# Side-chain changes in a minibinder against a putative bacterial transcriptional regulator

The starting design was a 78-residue minibinder modelled with its first two helices against a putative bacterial transcriptional regulator, whose sequence here may represent a single domain. All structures and effects on affinity were computed rather than measured.

Target: MTCTYDEMYLSDVQKNLGFFFQLLLHNMGLSPMESQNVFLDSIIPAQIENANPDFLCGKSGYELAMLALPHKDLSKVIEEAIQEPFYPQAEYWTGFVLAFCQWKNNIPFDRILKRYSLEHILQNYPLLHEADVTKIEQIIMEKVNEN

Starting design: MLTKLEKILLKVSVEKMVNFLAKFGPEKREKHIDHYQKKFSKNGDPGSVEEIIERMAYAENREELEALGEELLEVLQR

Predicted starting complex, target first:
């Protein structure tokens, strides 16, 4: 079993999707389903899945949000987000976990999210945010692999 | 002239690159140099951008990387 890309990129992709979903869910106030659809309908999933370096270590999560929402002016929302210090909140954690699951299992993002939605990942935060990410990944992938 | 958002995103992007390169020595950095040169040459003088980023590949410590990052930002922001 081969991970999607070299582990040297993992922490950057986790941060990218962490900030991406924190921006959508928290700063923009989109619902989990809306945020999931914005992500899945963009070019971002395929670029990460194909290990494009620009999408692993080049673009920031804020730049990814701009790509996903090209018809919306995100200036004010991004400025607000940058003034908030990095903080492991449920919305950030959700993107962080999703990136890990996809990287480790080397499957399409839509394959994960069709069986274990962004909302379900977010709902795990109160109980699982202190757990090792591998434990959360195992829980998610047990459901994704369920017949 | 760059917009406020463009300046913020360039600062974030340069800091992200510095943090990424700081994880590695020159051997692992070298395979990413072309990517970063292409990325940032869209925003500044390509010769200056390429030269600074090539020097970042061989920076001996994080402090040198950070100093080169600031030099790069000055070129990118005019």
């Amino acid at each position: 079993m081969t991970c999607t890309y070299d582990e040297m990129y993992l922490s950057d992709v986790q941060k990218n999707l962490g900030f991406f979903f924190q921006l959508l869910l928290h700063n923009m106030g989109l619902s989990p389903m809306e945020s999931q659809n914005v992500f899945l309908d963009s070019i971002i999933p395929a670029q990460i899945e194909n290990a494009n370096p620009d999408f692993l270590c080049g673009k920031s999560g804020y730049e990814l949000a701009m790509l996903a929402l090209p018809h919306k002016d995100l200036s004010k929302v991004i400025e607000e987000a940058i003034q908030e210090p990095f903080y492991p909140q449920a919305e950030y954690w959700t993107g962080f976990v999703l990136a890990f699951c996809q990287w480790k299992n080397n499957i399409p993002f839509d394959r994960i999210l069709k069986r274990y939605s962004l909302e379900h990942i977010l709902q795990n935060y109160p109980l699982l945010h202190e757990a090792d990410v591998t434990k959360i990944e195992q829980i998610i992938m047990e459901k994704v692999n369920e017949n | 002239m760059l917009t406020k958002l463009e300046k913020i995103l360039l600062k974030v992007s340069v800091e992200k690159m510095v943090n990424f390169l700081a994880k590695f020595g020159p051997e692992k950095r070298e395979k990413h140099i072309d990517h970063y040169q292409k990325k940032f040459s869209k925003n500044g003088d390509p010769g200056s951008v390429e030269e600074i980023i090539e020097r970042m590949a061989y920076a001996e410590n994080r402090e040198e990387l950070e100093a080169l990052g600031e030099e790069l930002l000055e070129v990118l922001q005019r």

At the beginning of helix 1, binder K4, L5, I8 and L9 covered a patch formed by target M66, S75, I78, E79 and I82, with K4 ion-paired to E79. Binder S13 hydrogen-bonded to target E63. Binder K16 paired with target D12, hydrogen-bonded to N16 and lay along C57, K59 and S60. Further on, binder F20 rested against target Y9 and C57, binder K23 engaged target S11 and D12, and binder F24, in the following loop, touched target M8.

From helix 2, binder H32 hydrogen-bonded to target Y9, H35 leaned on target D54, Y36 bonded to the backbone of target C57, and K39 formed a salt bridge with target E63.

Each variant carried one change in the binder and was compared with the baseline, the best design up to that point, initially the starting design.

## Variant 1: E15→Q

E15→Q left predicted affinity essentially unchanged. Neither side chain made a lasting contact with the target from this helix 1 position, so removing the charge probably had little bearing on the interface. The baseline kept E15.

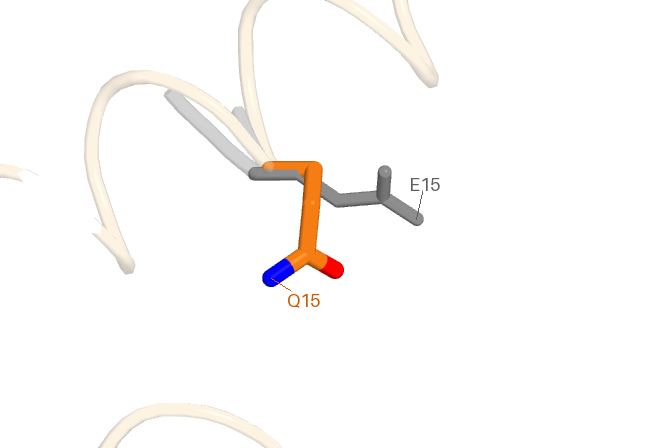
E15→Q, with no target residue near enough to draw; in the close-ups, the old side chain is gray, the new one orange and target residues blue. Dashes in these pictures mark polar contacts in a single prediction; only those that persist from model to model count as bonds in the text.

## Variant 2: F20→L

Predicted affinity decreased with F20→L. Leucine still reached target Y9 and C57, but binder K4 and K16 lost their salt bridges and binder I8 lost touch with target E79. New hydrogen bonds from binder K23 and K39 to the target backbone did not compensate. The smaller, branched side chain may have seated helix 1 differently from the flat ring, and F20 was retained.

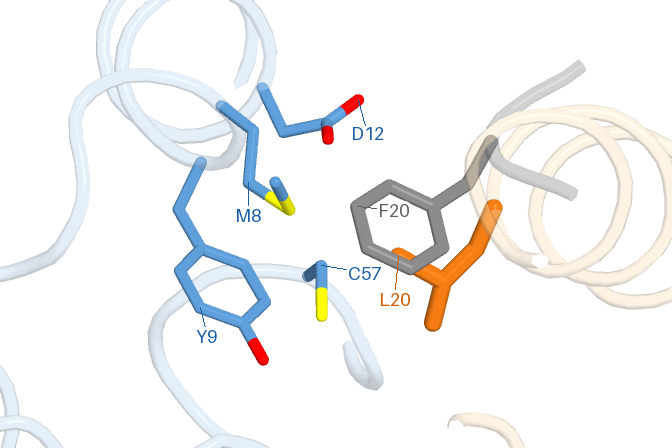
F20→L with target M8, Y9, D12 and C57.

## Variant 3: K16→E

K16→E lowered predicted affinity, and the binder could no longer be placed reliably. The lysine had paired with target D12, bonded to N16 and extended along C57, K59 and S60. Glutamate is shorter and would bring a negative charge near D12, a plausible source of repulsion. The change was dropped.

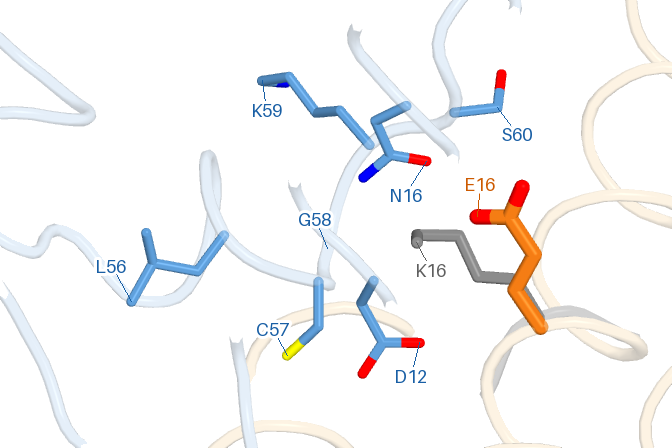
K16→E with target D12, N16 and L56 through S60.

## Variant 4: I8→K

With I8→K, predicted affinity held about level. Isoleucine had sat against target E79 and I82, whereas lysine only grazed these residues and Q83, forming no salt bridge despite the nearby glutamate. Binder H32 gained contact with target M8, while binder L5 left target M66. The gains and losses may have balanced, and I8 stayed in the baseline.

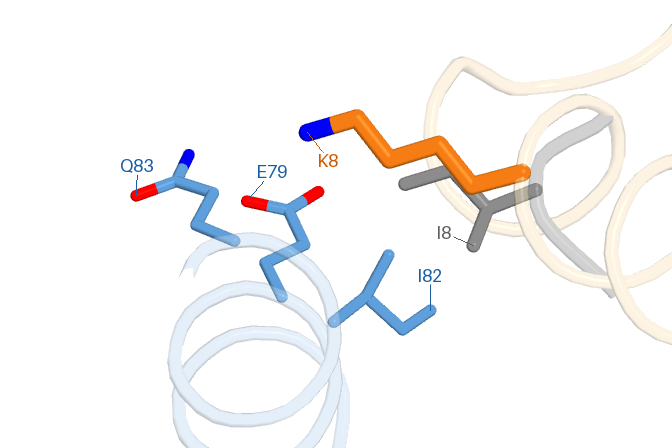
I8→K with target E79, I82 and Q83.

## Variant 5: K39→T

A decrease in predicted affinity followed K39→T, and the modelled placement became uncertain. The lysine on helix 2 had formed a salt bridge with target E63. Threonine has neither the charge nor the reach for that pairing, which likely explained the loss. K39 was kept.

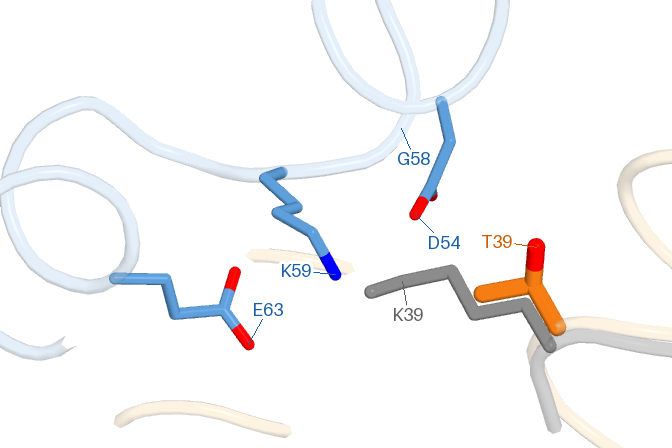
K39→T with target D54, G58, K59 and E63.

## Variant 6: F20→W

F20→W sharply decreased predicted affinity. No dependable arrangement of the complex emerged, so the new contacts could not be read. The space that phenylalanine occupied against target Y9 and C57 may have been too tight for tryptophan's double ring. The baseline was unchanged.

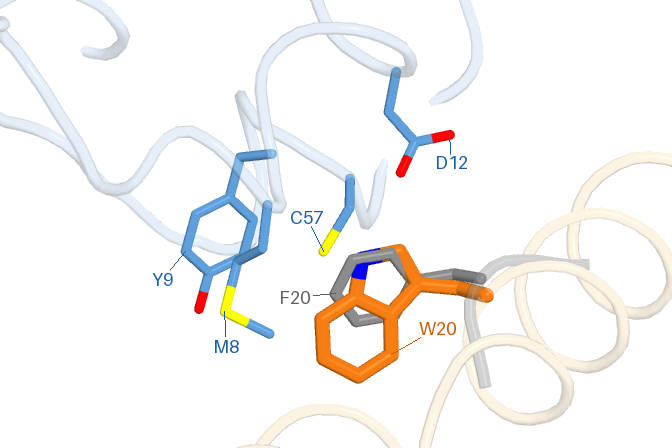
F20→W with target M8, Y9, D12 and C57.

## Variant 7: F20→K

Predicted affinity fell steeply with F20→K, leaving the binder's position unresolved. Although target D12 lay nearby, a flexible, charged chain was presumably a poor substitute for a nonpolar ring against target Y9 and C57, where shielding a charge from water would be costly. F20 remained.

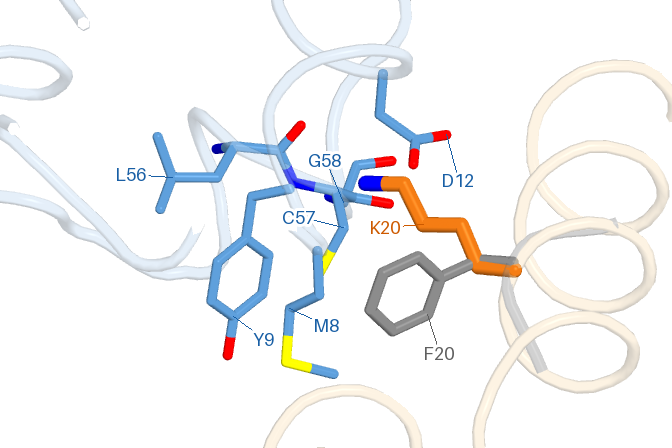
F20→K, laid onto the earlier design's pose, with target M8, Y9, D12, L56, C57 and G58.

## Variant 8: F20→Y

F20→Y caused a large decrease in predicted affinity, with no trustworthy placement of the binder. Tyrosine differs from phenylalanine only by a hydroxyl, which needs both room and a hydrogen-bond partner. In this baseline, the site beside target Y9 and C57 may not have supplied them. The change was not adopted.

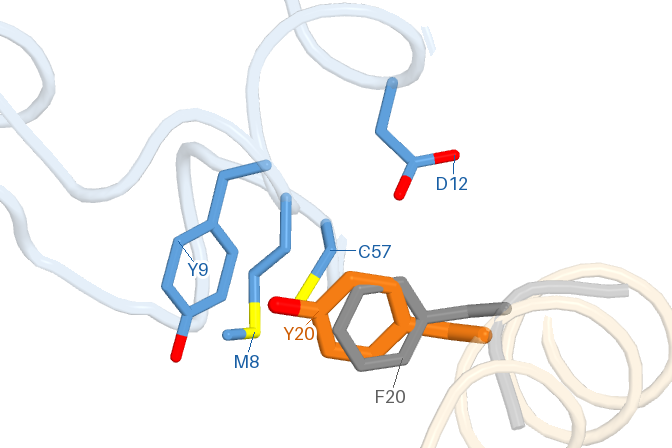
F20→Y with target M8, Y9, D12 and C57.

## Variant 9: K16→A

K16→A reduced predicted affinity. Alanine merely brushed target C57, giving up the polar bonds to D12 and N16 and the contact with K59 and S60. Binder Y36 also lost its bond to the backbone of target C57. Because charge and length were removed together, this variant could not distinguish their contributions. The lysine was retained.

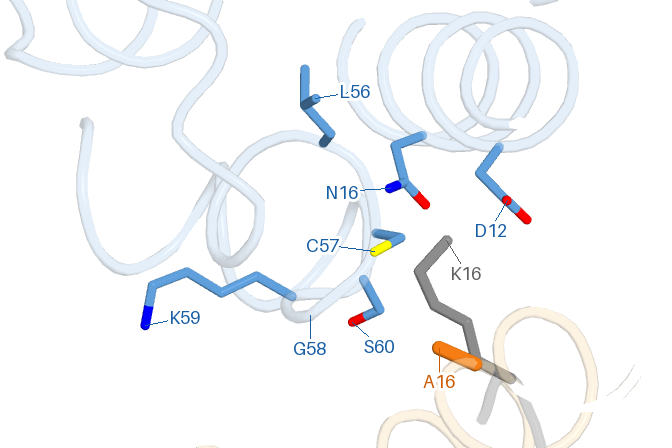
K16→A with target D12, N16 and L56 through S60.

## Variant 10: F24→Y

Predicted affinity declined with F24→Y. The loop residue kept its contact with target M8 and added a hydrogen bond to that residue's backbone, while binder K39 gained a salt bridge with target D54. These contacts did not explain the decrease, and the baseline kept F24.

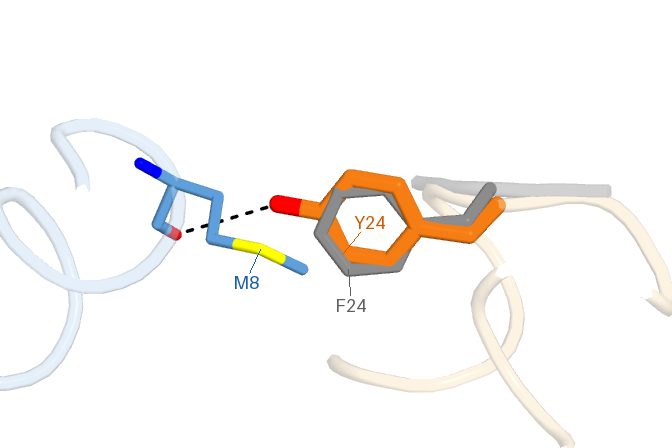
F24→Y with target M8.

## Variant 11: I8→M

I8→M produced a large increase in predicted affinity. Methionine preserved the contacts with target E79 and I82 and extended to Q83, while binder L5 exchanged target M66 for E79. A long, flexible, nonpolar side chain probably fitted this helical surface better than branched isoleucine, since even glutamate and glutamine offer carbon stems to lie against. Lysine had similar reach but a charged tip, and had made only glancing contact. This variant became the baseline.

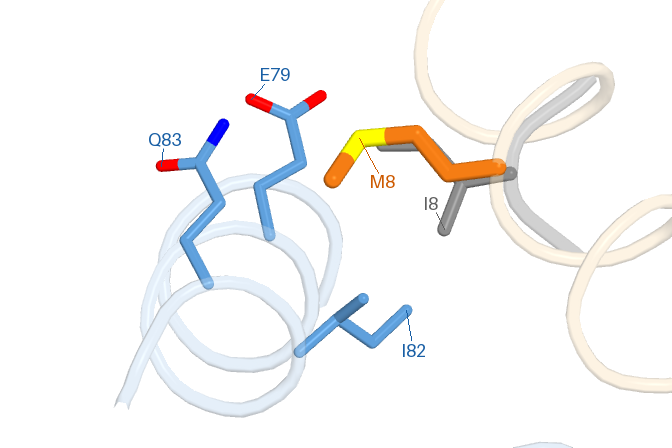
I8→M with target E79, I82 and Q83.

## Variant 12: K16→M

K16→M made no appreciable difference to predicted affinity. Methionine gave up the bonds to target D12 and N16 but still lay along K59 and S60. Binder K39 gained a bond to the backbone of target G58, and binder Y36 lost its bond to target C57. Set beside the alanine and glutamate results from the earlier baseline, this suggested that a long, largely aliphatic chain mattered more than positive charge. The baseline kept K16.

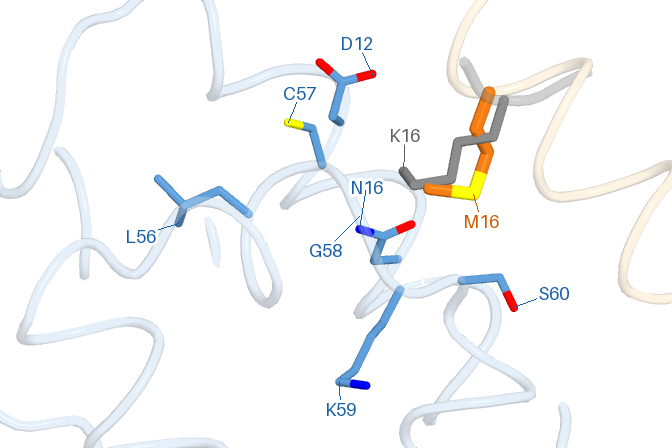
K16→M with target D12, N16 and L56 through S60.

## Variant 13: H32→L

Predicted affinity increased with H32→L. This helix 2 position lost its hydrogen bond to target Y9, but leucine stayed against Y9 and also reached target M8. Binder F20 spread its contacts to target M8 and D12, although binder K23 came close to the similarly charged target K15 and binder L5 left target E79. Better nonpolar packing around target M8 and Y9 apparently outweighed the lost bond. The change joined I8→M in the baseline.

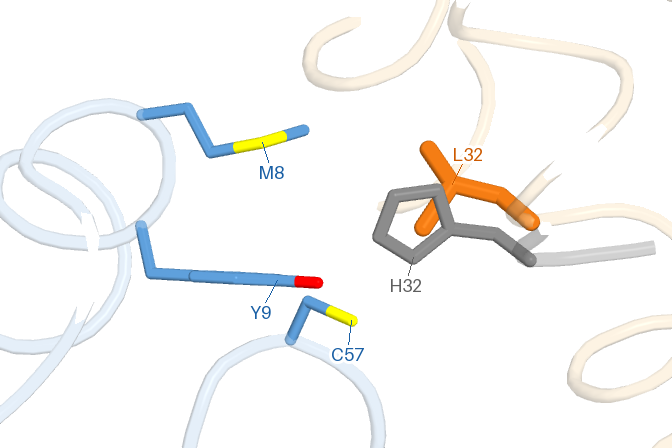
H32→L with target M8, Y9 and C57.

## Variant 14: H35→M

H35→M raised predicted affinity. Histidine had touched only target D54, whereas methionine lay across P53, D54 and G58. A proline ring and the exposed backbone at a glycine offer a shallow surface, which the flexible side chain could probably follow more closely than a rigid, polar ring. The baseline now carried I8→M, H32→L and H35→M.

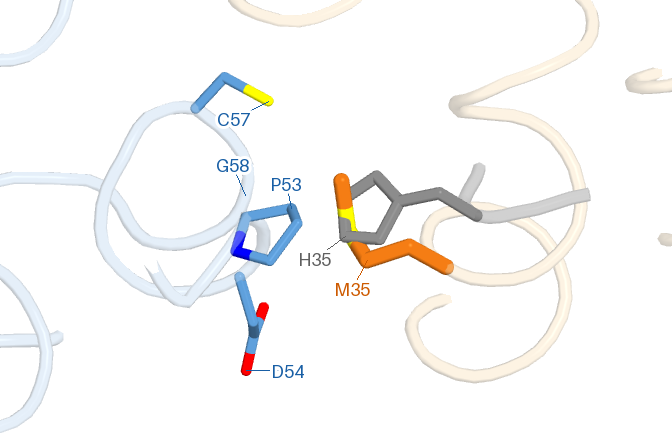
H35→M with target P53, D54, C57 and G58.

## Variant 15: K39→E

K39→E brought a decrease in predicted affinity. Lysine had rested on target G58 and paired with E63. Glutamate found a different partner in target K59, but also sat near the negative charge of D54, and binder K16 lost its bond to target N16. Together with the threonine result, this suggested that a long, positive side chain best suited the space between target D54 and E63. The change was discarded.

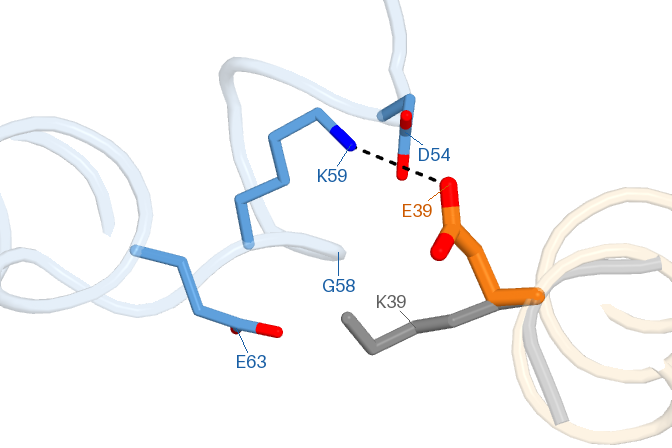
K39→E with target D54, G58, K59 and E63.

## Variant 16: K23→R

Predicted affinity was much the same after K23→R. Lysine had paired with target D12 while lying near the positive K15. Arginine instead hydrogen-bonded to target S11 and the backbone of target M8, and binder K16 lost contact with target K59. One set of polar interactions seemed to substitute for another, and the baseline kept K23.

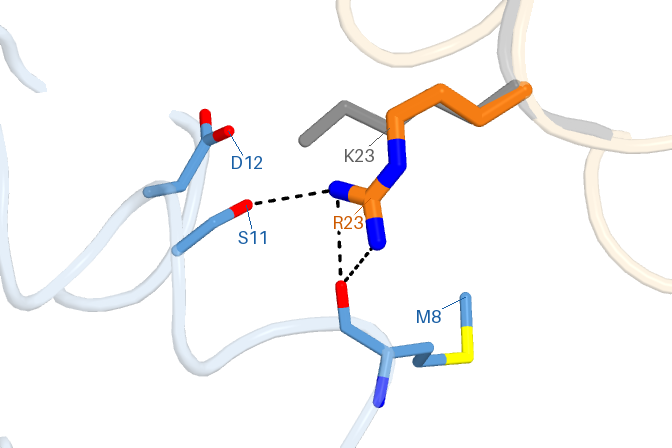
K23→R with target M8, S11 and D12.

## Variant 17: F20→Y

F20→Y, made on the updated baseline, left predicted affinity about even. Tyrosine stayed against target D12 and C57 and hydrogen-bonded to the backbone of target M8, but lost phenylalanine's packing with M8 and Y9. Binder L32 gained contact with target M8 and binder M35 with target C57, while binder K16 left target K59 and binder K23 lost its salt bridge.

The same change had caused a large predicted decrease in the starting design. The intervening changes may have let the hydroxyl find a partner, but no variant isolated which was responsible. F20 was retained.

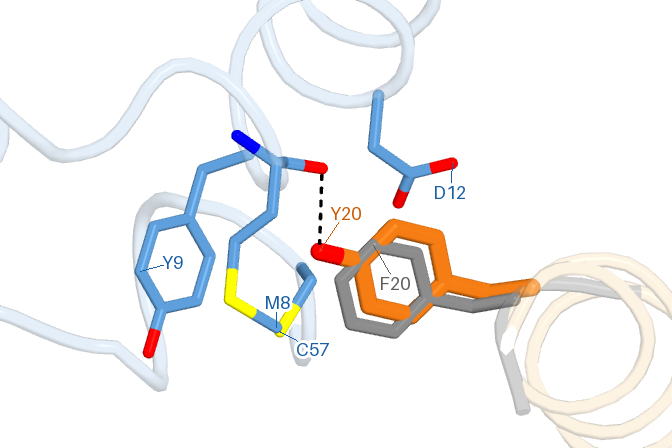
F20→Y with target M8, Y9, D12 and C57.

## Variant 18: L5→S

L5→S had no clear effect on predicted affinity. Leucine had touched target S75, I78 and E79, and serine reached only S75, while binder L9 gained contact with target E63. Position 5, near the end of helix 1, apparently contributed less than its contacts suggested. The baseline stood.

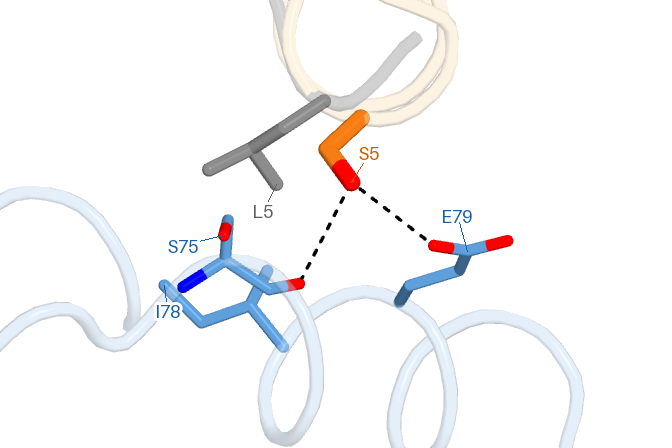
L5→S with target S75, I78 and E79.

## Variant 19: M8→H

Predicted affinity dropped with M8→H in the binder. Histidine only skimmed target E79, I82 and Q83, against which methionine had fitted closely. Its shorter, stiffer, polar side chain probably could not follow that surface, and methionine was kept.

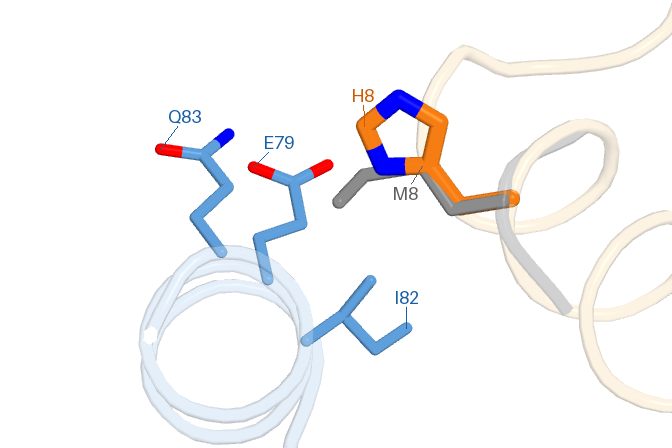
Binder M8→H with target E79, I82 and Q83.

## The final design

The best design combined I8→M, H32→L and H35→M. Its predicted affinity was much greater than that of the starting design, and its interface was modelled with confidence.

Final design: MLTKLEKMLLKVSVEKMVNFLAKFGPEKREKLIDMYQKKFSKNGDPGSVEEIIERMAYAENREELEALGEELLEVLQR

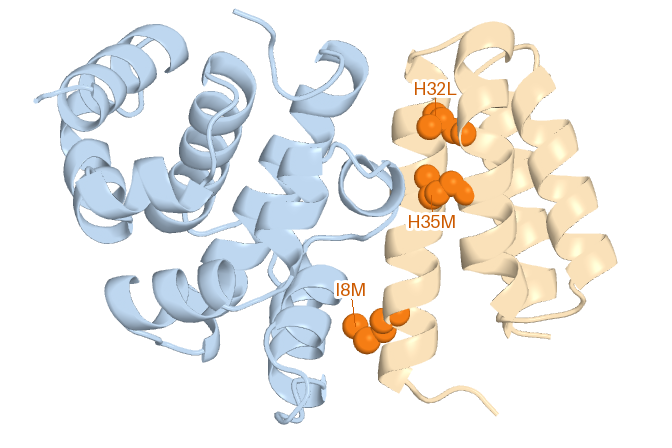
The final complex, with the target in pale blue, the binder in pale orange and side chains that differ from the start as orange spheres.

## What the predictions favored against this target

The predictions favored nonpolar side chains shaped to particular patches of the target. Methionine at binder position 8, against target E79, I82 and Q83, gave the largest gain, which lysine and histidine did not match. On helix 2, leucine at 32 suited target Y9, and methionine at 35 suited target P53, D54 and G58.

Binder position 20, among target M8, Y9, D12 and C57, favored phenylalanine. Leucine, tryptophan and lysine were disfavored in the starting design, and tyrosine was tolerated only in the later baseline. Phenylalanine was also preferred to tyrosine at 24, so an extra hydrogen bond was no guarantee of higher predicted affinity.

Binder position 39 favored lysine, within reach of target E63, over threonine or glutamate. Position 16 favored a long lysine or methionine along target K59 and S60. Glutamine at 15, arginine at 23 and serine at 5 were each tolerated without benefit. Overall, the predictions favored close nonpolar packing at binder positions 8, 20, 32 and 35, and argued against short or acidic side chains at 16 and 39.